Changing a minibinder against a CheW-like domain

The starting design is an 86-residue helical minibinder, modelled against a CheW-like domain-containing protein from Neosynechococcus sphagnicola.

Starting design: SIEELYEKVLKILLDAFENGGLISDEALRILKETIEELKKEANNAEEARFIRRFARLVRSKRRDVRSGLVSNLTREEGLEEWRRQR

Target: MSQDFFYVYLRHSVKMVLPLDRTSEVISLQRGDICPIPGVAASLLGVVNQRGKLLWVLDLSDLLALPAFTTSPGLQDQLTLVVLADTAPTVGQMAVGQSERQLGCVVSALKGILPLEPDQFRGLPQKLSAASKAFLSGMAVIEKSPAAVLNVDAVLAAL

In silico complex, binder last:
């Protein structure tokens, strides 16, 4: 059966899909709203206060070791975040002390929501970087072009 | 040391990640105390800038970081809003 995915671009027009049922919202913010935290990996841009909750912000392009642009980003640059989450909690379980991890993930562009069939998925190529192998679960073929499939659990566990 | 204070902040922020972004009243009190200690330890503009920004983040609990950031948008509404801002 098909499953729905957010279809996004990362830096350098790298294509990625994120499981739709592992996303809770989309956020637009300025880079200057993110408070950098000393002592963390460069891909963790910092934290924001989202409706009274702390939300860590991760740059997916940096996580996958995509080349940076030579120009430093400005504090007024608009960022698009897709918020990853554990699966939606069962009603009542959250009220009994269960927590749901959430992580704001910067993408370069949102392109749409696509249903993907199981036969569109492929295993990982052998020639990917260690970072890509750690955080991707596979590849998907979309209109004859490959897109990376994000391993949401691996990303959440890396914090 | 300032490094020990940074580690204290980081531990609380990572614990909050495991707890849905929530910070207990006790952890919040510790963060506020740690901010005051950081102010005493800061030796350069970079450290002072972090302290200022972090203190603002800790106190900003009633609304989104910016008024235009709000997105409990549905998936479809999020895509349309993003398209309109291009």
């Amino acid at each position: 059966m098909s499953q729905d995915f957010f279809y996004v671009y990362l830096r350098h027009s790298v294509k990625m899909v994120l499981p739709l049922d592992r996303t809770s919202e989309v956020i637009s913010l300025q880079r200057g709203d993110i408070c950098p935290i000393p002592g963390v990996a460069a891909s963790l841009l910092g934290v924001v206060n989202q409706r009274g909750k702390l939300l860590w912000v991760l740059d997916l392009s940096d996580l996958l070791a995509l080349p940076a642009f030579t120009t430093s980003p400005g504090l007024q640059d608009q960022l698009t975040l897709v918020v990853l989450a554990d699966t939606a909690p069962t009603v009542g379980q959250m009220a009994v002390g269960q927590s749901e991890r959430q992580l704001g993930c910067v993408v370069s562009a949102l392109k749409g929501i696509l249903p993907l069939e199981p036969d569109q998925f492929r295993g990982l190529p052998q020639k990917l970087s260690a970072a890509s192998k750690a955080f991707l679960s596979g590849m998907a073929v979309i209109e004859k072009s490959p897109a990376a499939v994000l391993n949401v659990d691996a990303v959440l566990a890396a914090l | 040391s300032i490094e020990e204070l940074y580690e204290k902040v980081l531990k609380i922020l990572l614990d909050a990640f495991e707890n849905g972004g929530l910070i207990s009243d006790e952890a919040l009190r510790i963060l506020k105390e740690t901010i005051e200690e950081l102010k005493k330890e800061a030796n350069n503009a970079e450290e002072a800038r972090f302290i200022r920004r972090f203190a603002r983040l800790v106190r900003s609990k009633r609304r989104d970081v910016r008024s235009g950031l709000v997105s409990n948008l549905t998936r479809e509404e999020g895509l349309e809003e993003w398209r309109r801002q291009r």

The binder's first helix lays L10, L13, L14 and F17 around target W56, and the following loop runs beside target K53 and L54. Helix 3 covers target C35 to P38 and V47 to N49, while helix 4 reaches target F6, L110 and I113. All structures here are computed, so every effect on binding is a prediction rather than a measurement.

Residues belong to the binder unless marked as the target's. Each mutant is made from and compared with the current lead, initially the starting design.

1. What do the loop changes G20→S, V70→Q and N72→D do? G20 grazes target K53, S99 and E100, N72 grazes target E25 and R51, and V70 has no lasting partner. Prediction: The mutant ranks far worse. S20 hydrogen-bonds to the backbone of target E100, but the binder shifts and S60 loses its bond to target N49. The loop may need glycine's flexibility at position 20.

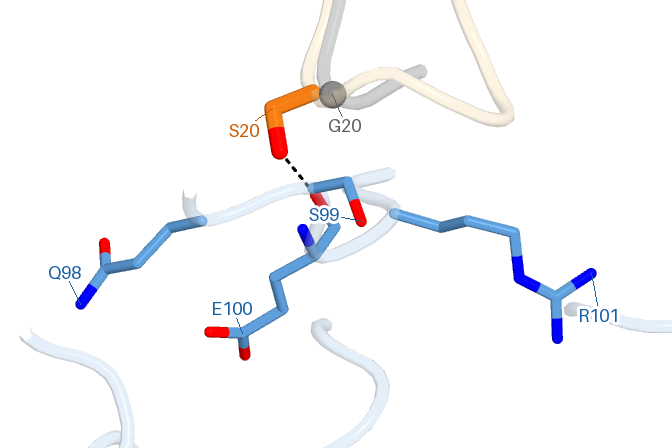
G20→S near target S99 and E100, with the old side chain gray, the new one orange and target residues blue. The close-ups each come from a single predicted structure, whose polar contacts are dashed; the text counts only contacts that most of the models share.

2. How do G21→R, L69→A, V70→D and L79→W fare? G21 shares a backbone hydrogen bond with target L54, L69 rests on target S28, V70 is free, and L79 meets target L110, G112 and I113. Prediction: The modelled interface deteriorates sharply. The binder moves, R21 lacks the backbone bond, and W79 loses target L110. A side chain at position 21 may obstruct the backbone pairing.

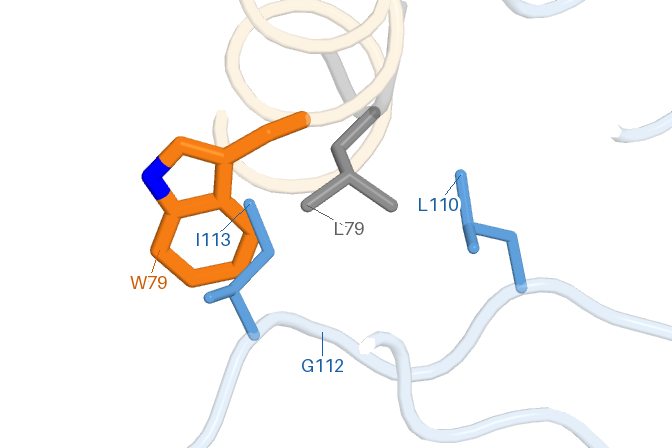
L79→W with target L110, G112 and I113.

3. What follows from L10→K, L13→E and R75→F? Both leucines touch target W56, with L10 also on target V40 and L13 on target I37 and L54. R75 lies against target F6, L20 and I113. Prediction: The set is predicted to be severely damaging, and the binder has no reliable placement. Burying charges in a greasy patch is a likely cause.

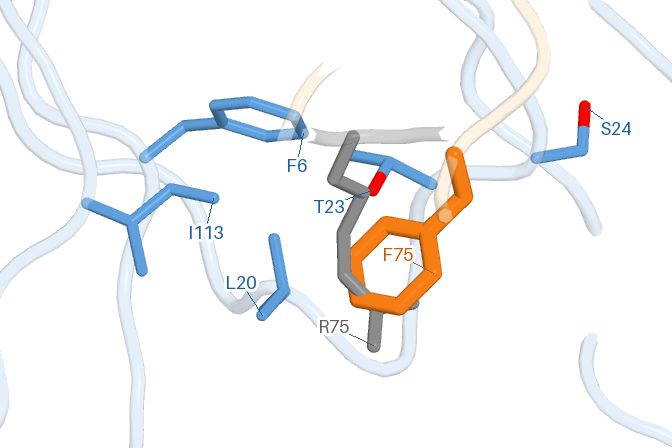
R75→F with target F6, L20 and I113.

4. What about Y6→W, F17→A, G21→L and R75→L? Y6 touches target P38, and F17 sits among target W56, R101, Q102, L156 and L159. G21 pairs with target L54, and R75 meets target L20. Prediction: This mutant ranks far worse, with no dependable pose. Alanine probably leaves the phenylalanine's pocket empty, though the other changes may share the blame.

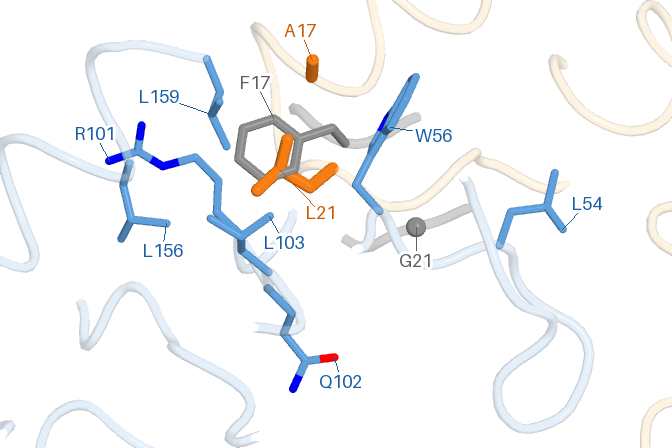
F17→A and G21→L with target L54, W56, R101 and L156.

5. What happens with F17→M, L57→N and R83→Q? F17 fills the pocket beside target W56, L57 covers target V47 and V48, and R83 brushes target K111. Prediction: The modelled interface deteriorates greatly, and its geometry becomes uncertain. Losing an aromatic ring and setting an amide against valines could each weaken nonpolar packing.

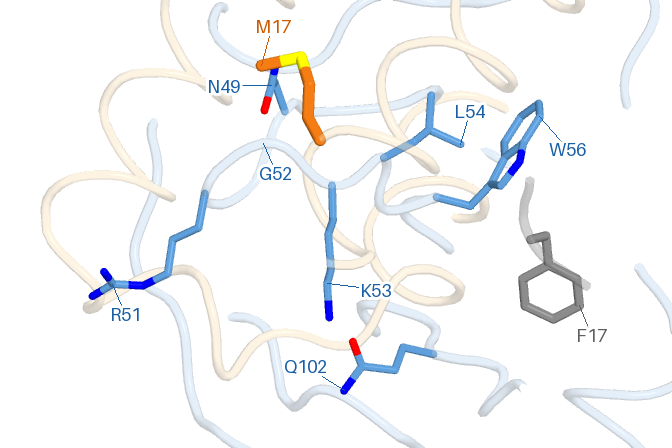
F17→M with target K53, L54 and W56.

6. Where do D64→L, S71→D and L73→R take the design? D64 skims target N49 and Q50. S71 contacts target V26 and I27, bonding to the former's backbone, while L73 has no steady partner. Prediction: The mutant ranks better and becomes the current lead. In a shifted pose, L13 gains target V47 and L79 gains target F6. L64 and D71 make only glancing contact, and R73 approaches the like-charged target R51, so the benefit may come from repositioning.

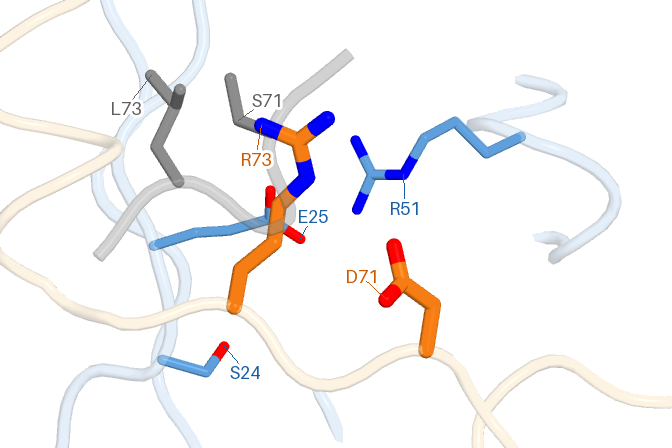
S71→D and L73→R with target S24, E25 and R51.

7. What is the effect of L13→Y, L57→Q and L69→M? L13 contacts target I37, V47, L54 and W56, L57 covers target V47, V48 and L54, and L69 is now free. Prediction: The combination is predicted to be highly damaging. Y13 keeps the leucine's partners, but Q57 turns to target C35 and the backbone of target D33 as the binder shifts. Uncovering the valines plausibly costs more than the new hydrogen bond returns.

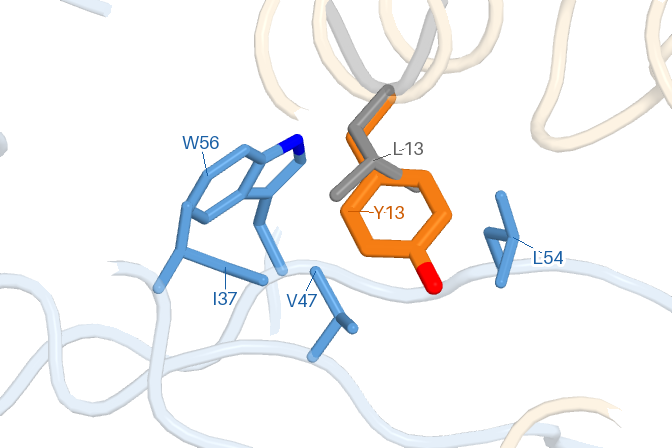
L13→Y with target I37, V47, L54 and W56.

8. How does the interface respond to L10→F, F17→L and F54→V? L10 and F17 flank target W56, and F54 lies on target C35 and I37. Prediction: It ranks far worse. F10 moves to target I37 and P38, L17 loses target R101, Q102, L156 and L159, and V54 hardly reaches target C35. All three remain hydrophobic, which suggests that shape matters too.

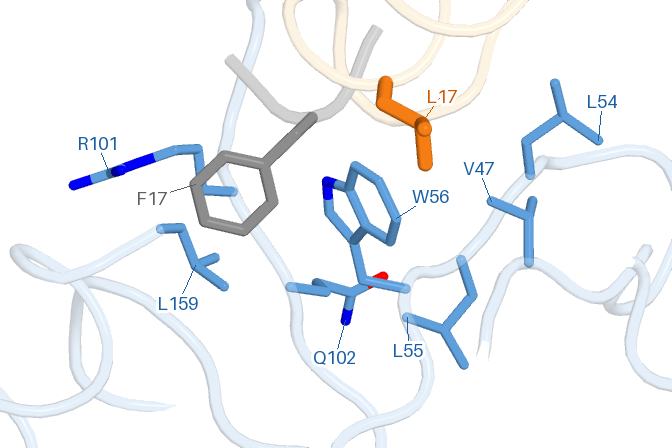
F17→L with target V47, L54, W56 and R101.

9. What comes of T34→L, A48→K and G78→K? T34 in helix 2 and A48 in helix 3 make no regular target contact, while G78 in helix 4 grazes target V26. Prediction: The modelled interface improves, and all three changes carry forward. K78 lies against target E25 and forms a salt bridge with it. That seems the likeliest benefit, although it is not tested alone.

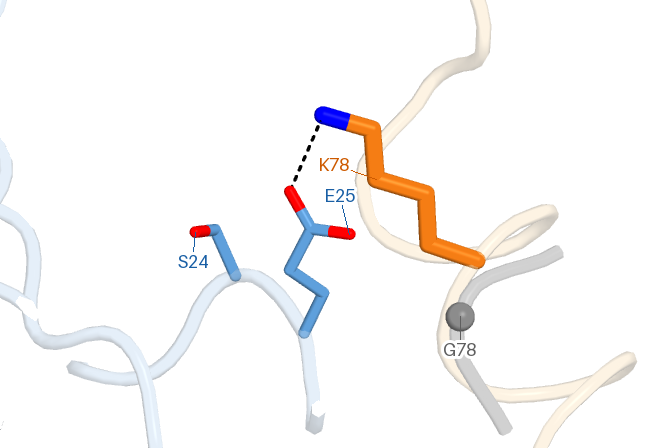
G78→K with target S24 and E25.

10. What if Y6→D, G20→D, G21→E and F54→V come together? Y6 touches target P38, the glycines run beside target K53 and L54, and F54 covers target C35 and I37. Prediction: The mutant ranks far worse and cannot be placed with confidence. It may suffer both from lost aromatic packing and from crowding in the glycine loop.

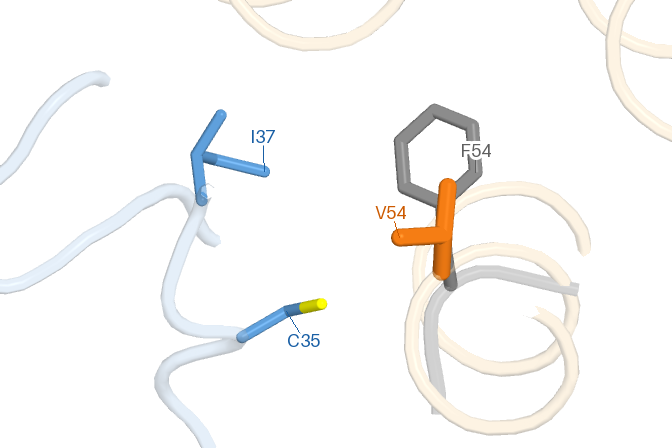
F54→V with target C35 and I37.

11. How do G20→Q, L57→N, V65→N and L69→Y turn out? G20 skims target K53, S99 and E100, L57 covers target V47 and V48, V65 brushes target G52, and L69 is unengaged. Prediction: They are predicted to be very damaging, leaving no trustworthy pose. Positions 20 and 57 are plausible culprits, given mutants 1, 5 and 7.

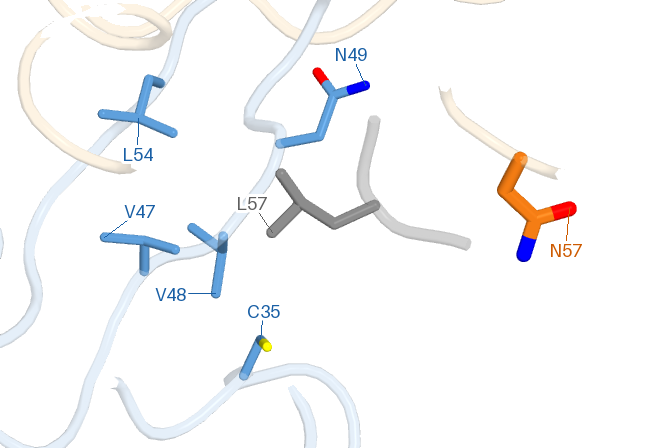
L57→N with target V47, V48 and N49.

12. What do L14→F, L64→H, V70→D and T74→Y bring? L14 touches target W56, L64 target N49 and T74 target M94, while V70 grazes target R51. Prediction: This mutant ranks worse. F14 adds target V40 and L44, H64 meets target R51, and Y74 meets target V26. However, L10 loses target V40 and W56, so the larger ring may displace its neighbour.

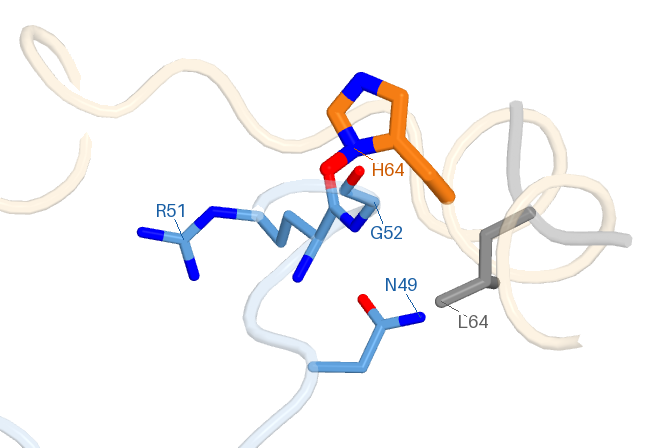
L64→H with target N49, R51 and G52.

13. What results from F17→M, L57→K and R75→Y? F17 adjoins target W56, and L57 covers target V47 and V48. R75 now rests on target S24 and bonds to the backbone of target L20. Prediction: The modelled interface deteriorates badly, and no convincing pose emerges. Lysine probably suits the valines poorly, and the other changes may sacrifice pocket filling and a hydrogen bond.

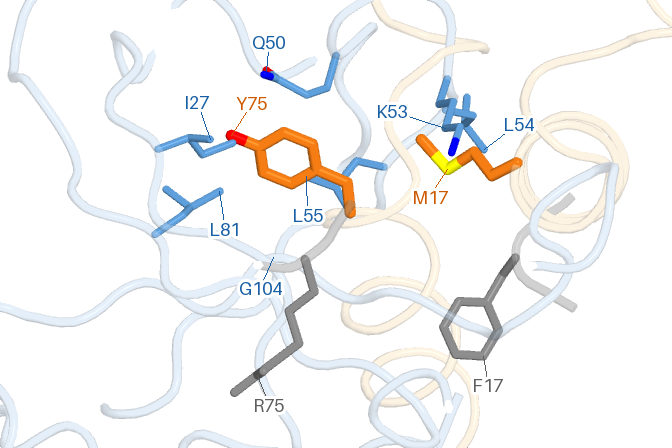
F17→M and R75→Y with target I27, Q50, K53 and L54.

14. How about L22→F, L57→H and D71→L? L22 leans on target K53, L57 covers target V47 and V48, and D71 lies near the like-charged target E25. Prediction: The mutant ranks far worse. F22 keeps its partner, but H57 leaves target V47 and bonds to the backbone of target D33, while helix 4 loses packing against target S24 and E25. As in mutant 7, a polar residue at position 57 may draw the binder out of place.

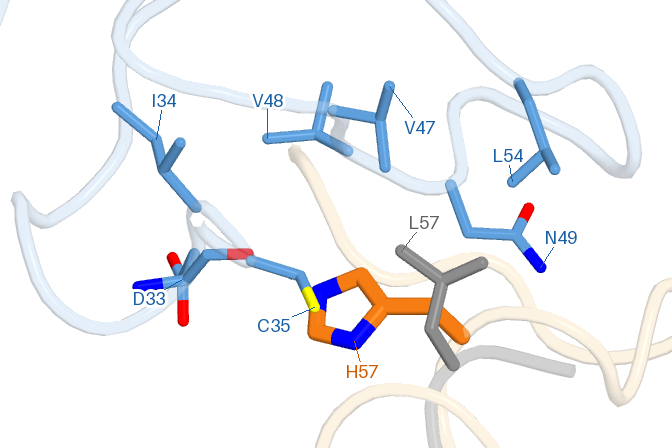
L57→H with target D33, C35, V47 and V48.

15. What do Y6→K, R29→D, K61→I and R86→Q do? Y6 touches target P38, R29 has no steady partner, K61 grazes target N49, and R86 grazes target L110 and K111. Prediction: The set is predicted to be advantageous and is kept. K6 retains target P38, I61 settles against target N49 and L54, and D71 gains a backbone bond with target R51. Since D29 and Q86 make no lasting contact, added packing by isoleucine is a reasonable, though unproven, explanation.

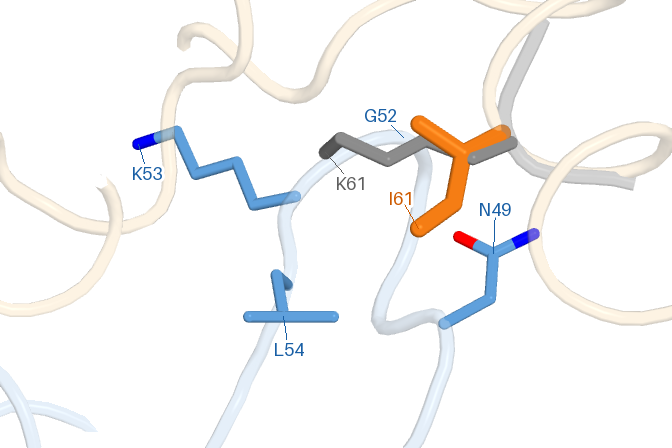
K61→I with target N49 and L54.

The best design overall is mutant 15, which also carries the changes of mutants 6 and 9. It ranks far better than the start, and its interface is predicted with confidence.

Final design: SIEELKEKVLKILLDAFENGGLISDEALDILKELIEELKKEANNAEEKRFIRRFARLVRSIRRLVRSGLVDNRTREEKLEEWRRQQ

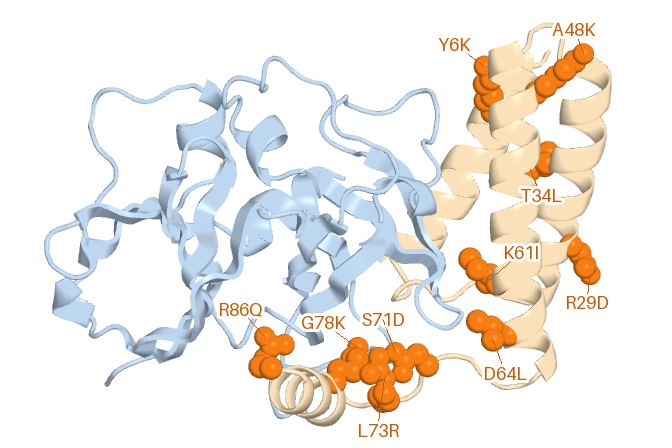
The final complex, with the target pale blue, the binder pale orange and side chains that differ from the start as orange spheres.

What does this target want from a binder? Changes always come in groups here, so preferences at single positions are inferences. The predictions favor a closely fitted hydrophobic core: leucines at 10, 13 and 14 and phenylalanine at 17 around target W56, phenylalanines at 50 and 54 on target C35 and I37, and leucine at 57 on target V47 and V48. Around it, they favor glycines at 20 and 21, isoleucine at 61, arginine at 75 to bond with the target backbone, and lysine at 78 opposite target E25. They argue against charges at 10 and 13, polar residues at 57, smaller side chains at 17 and 54, and extra bulk at 10, at 14 or in the glycine loop.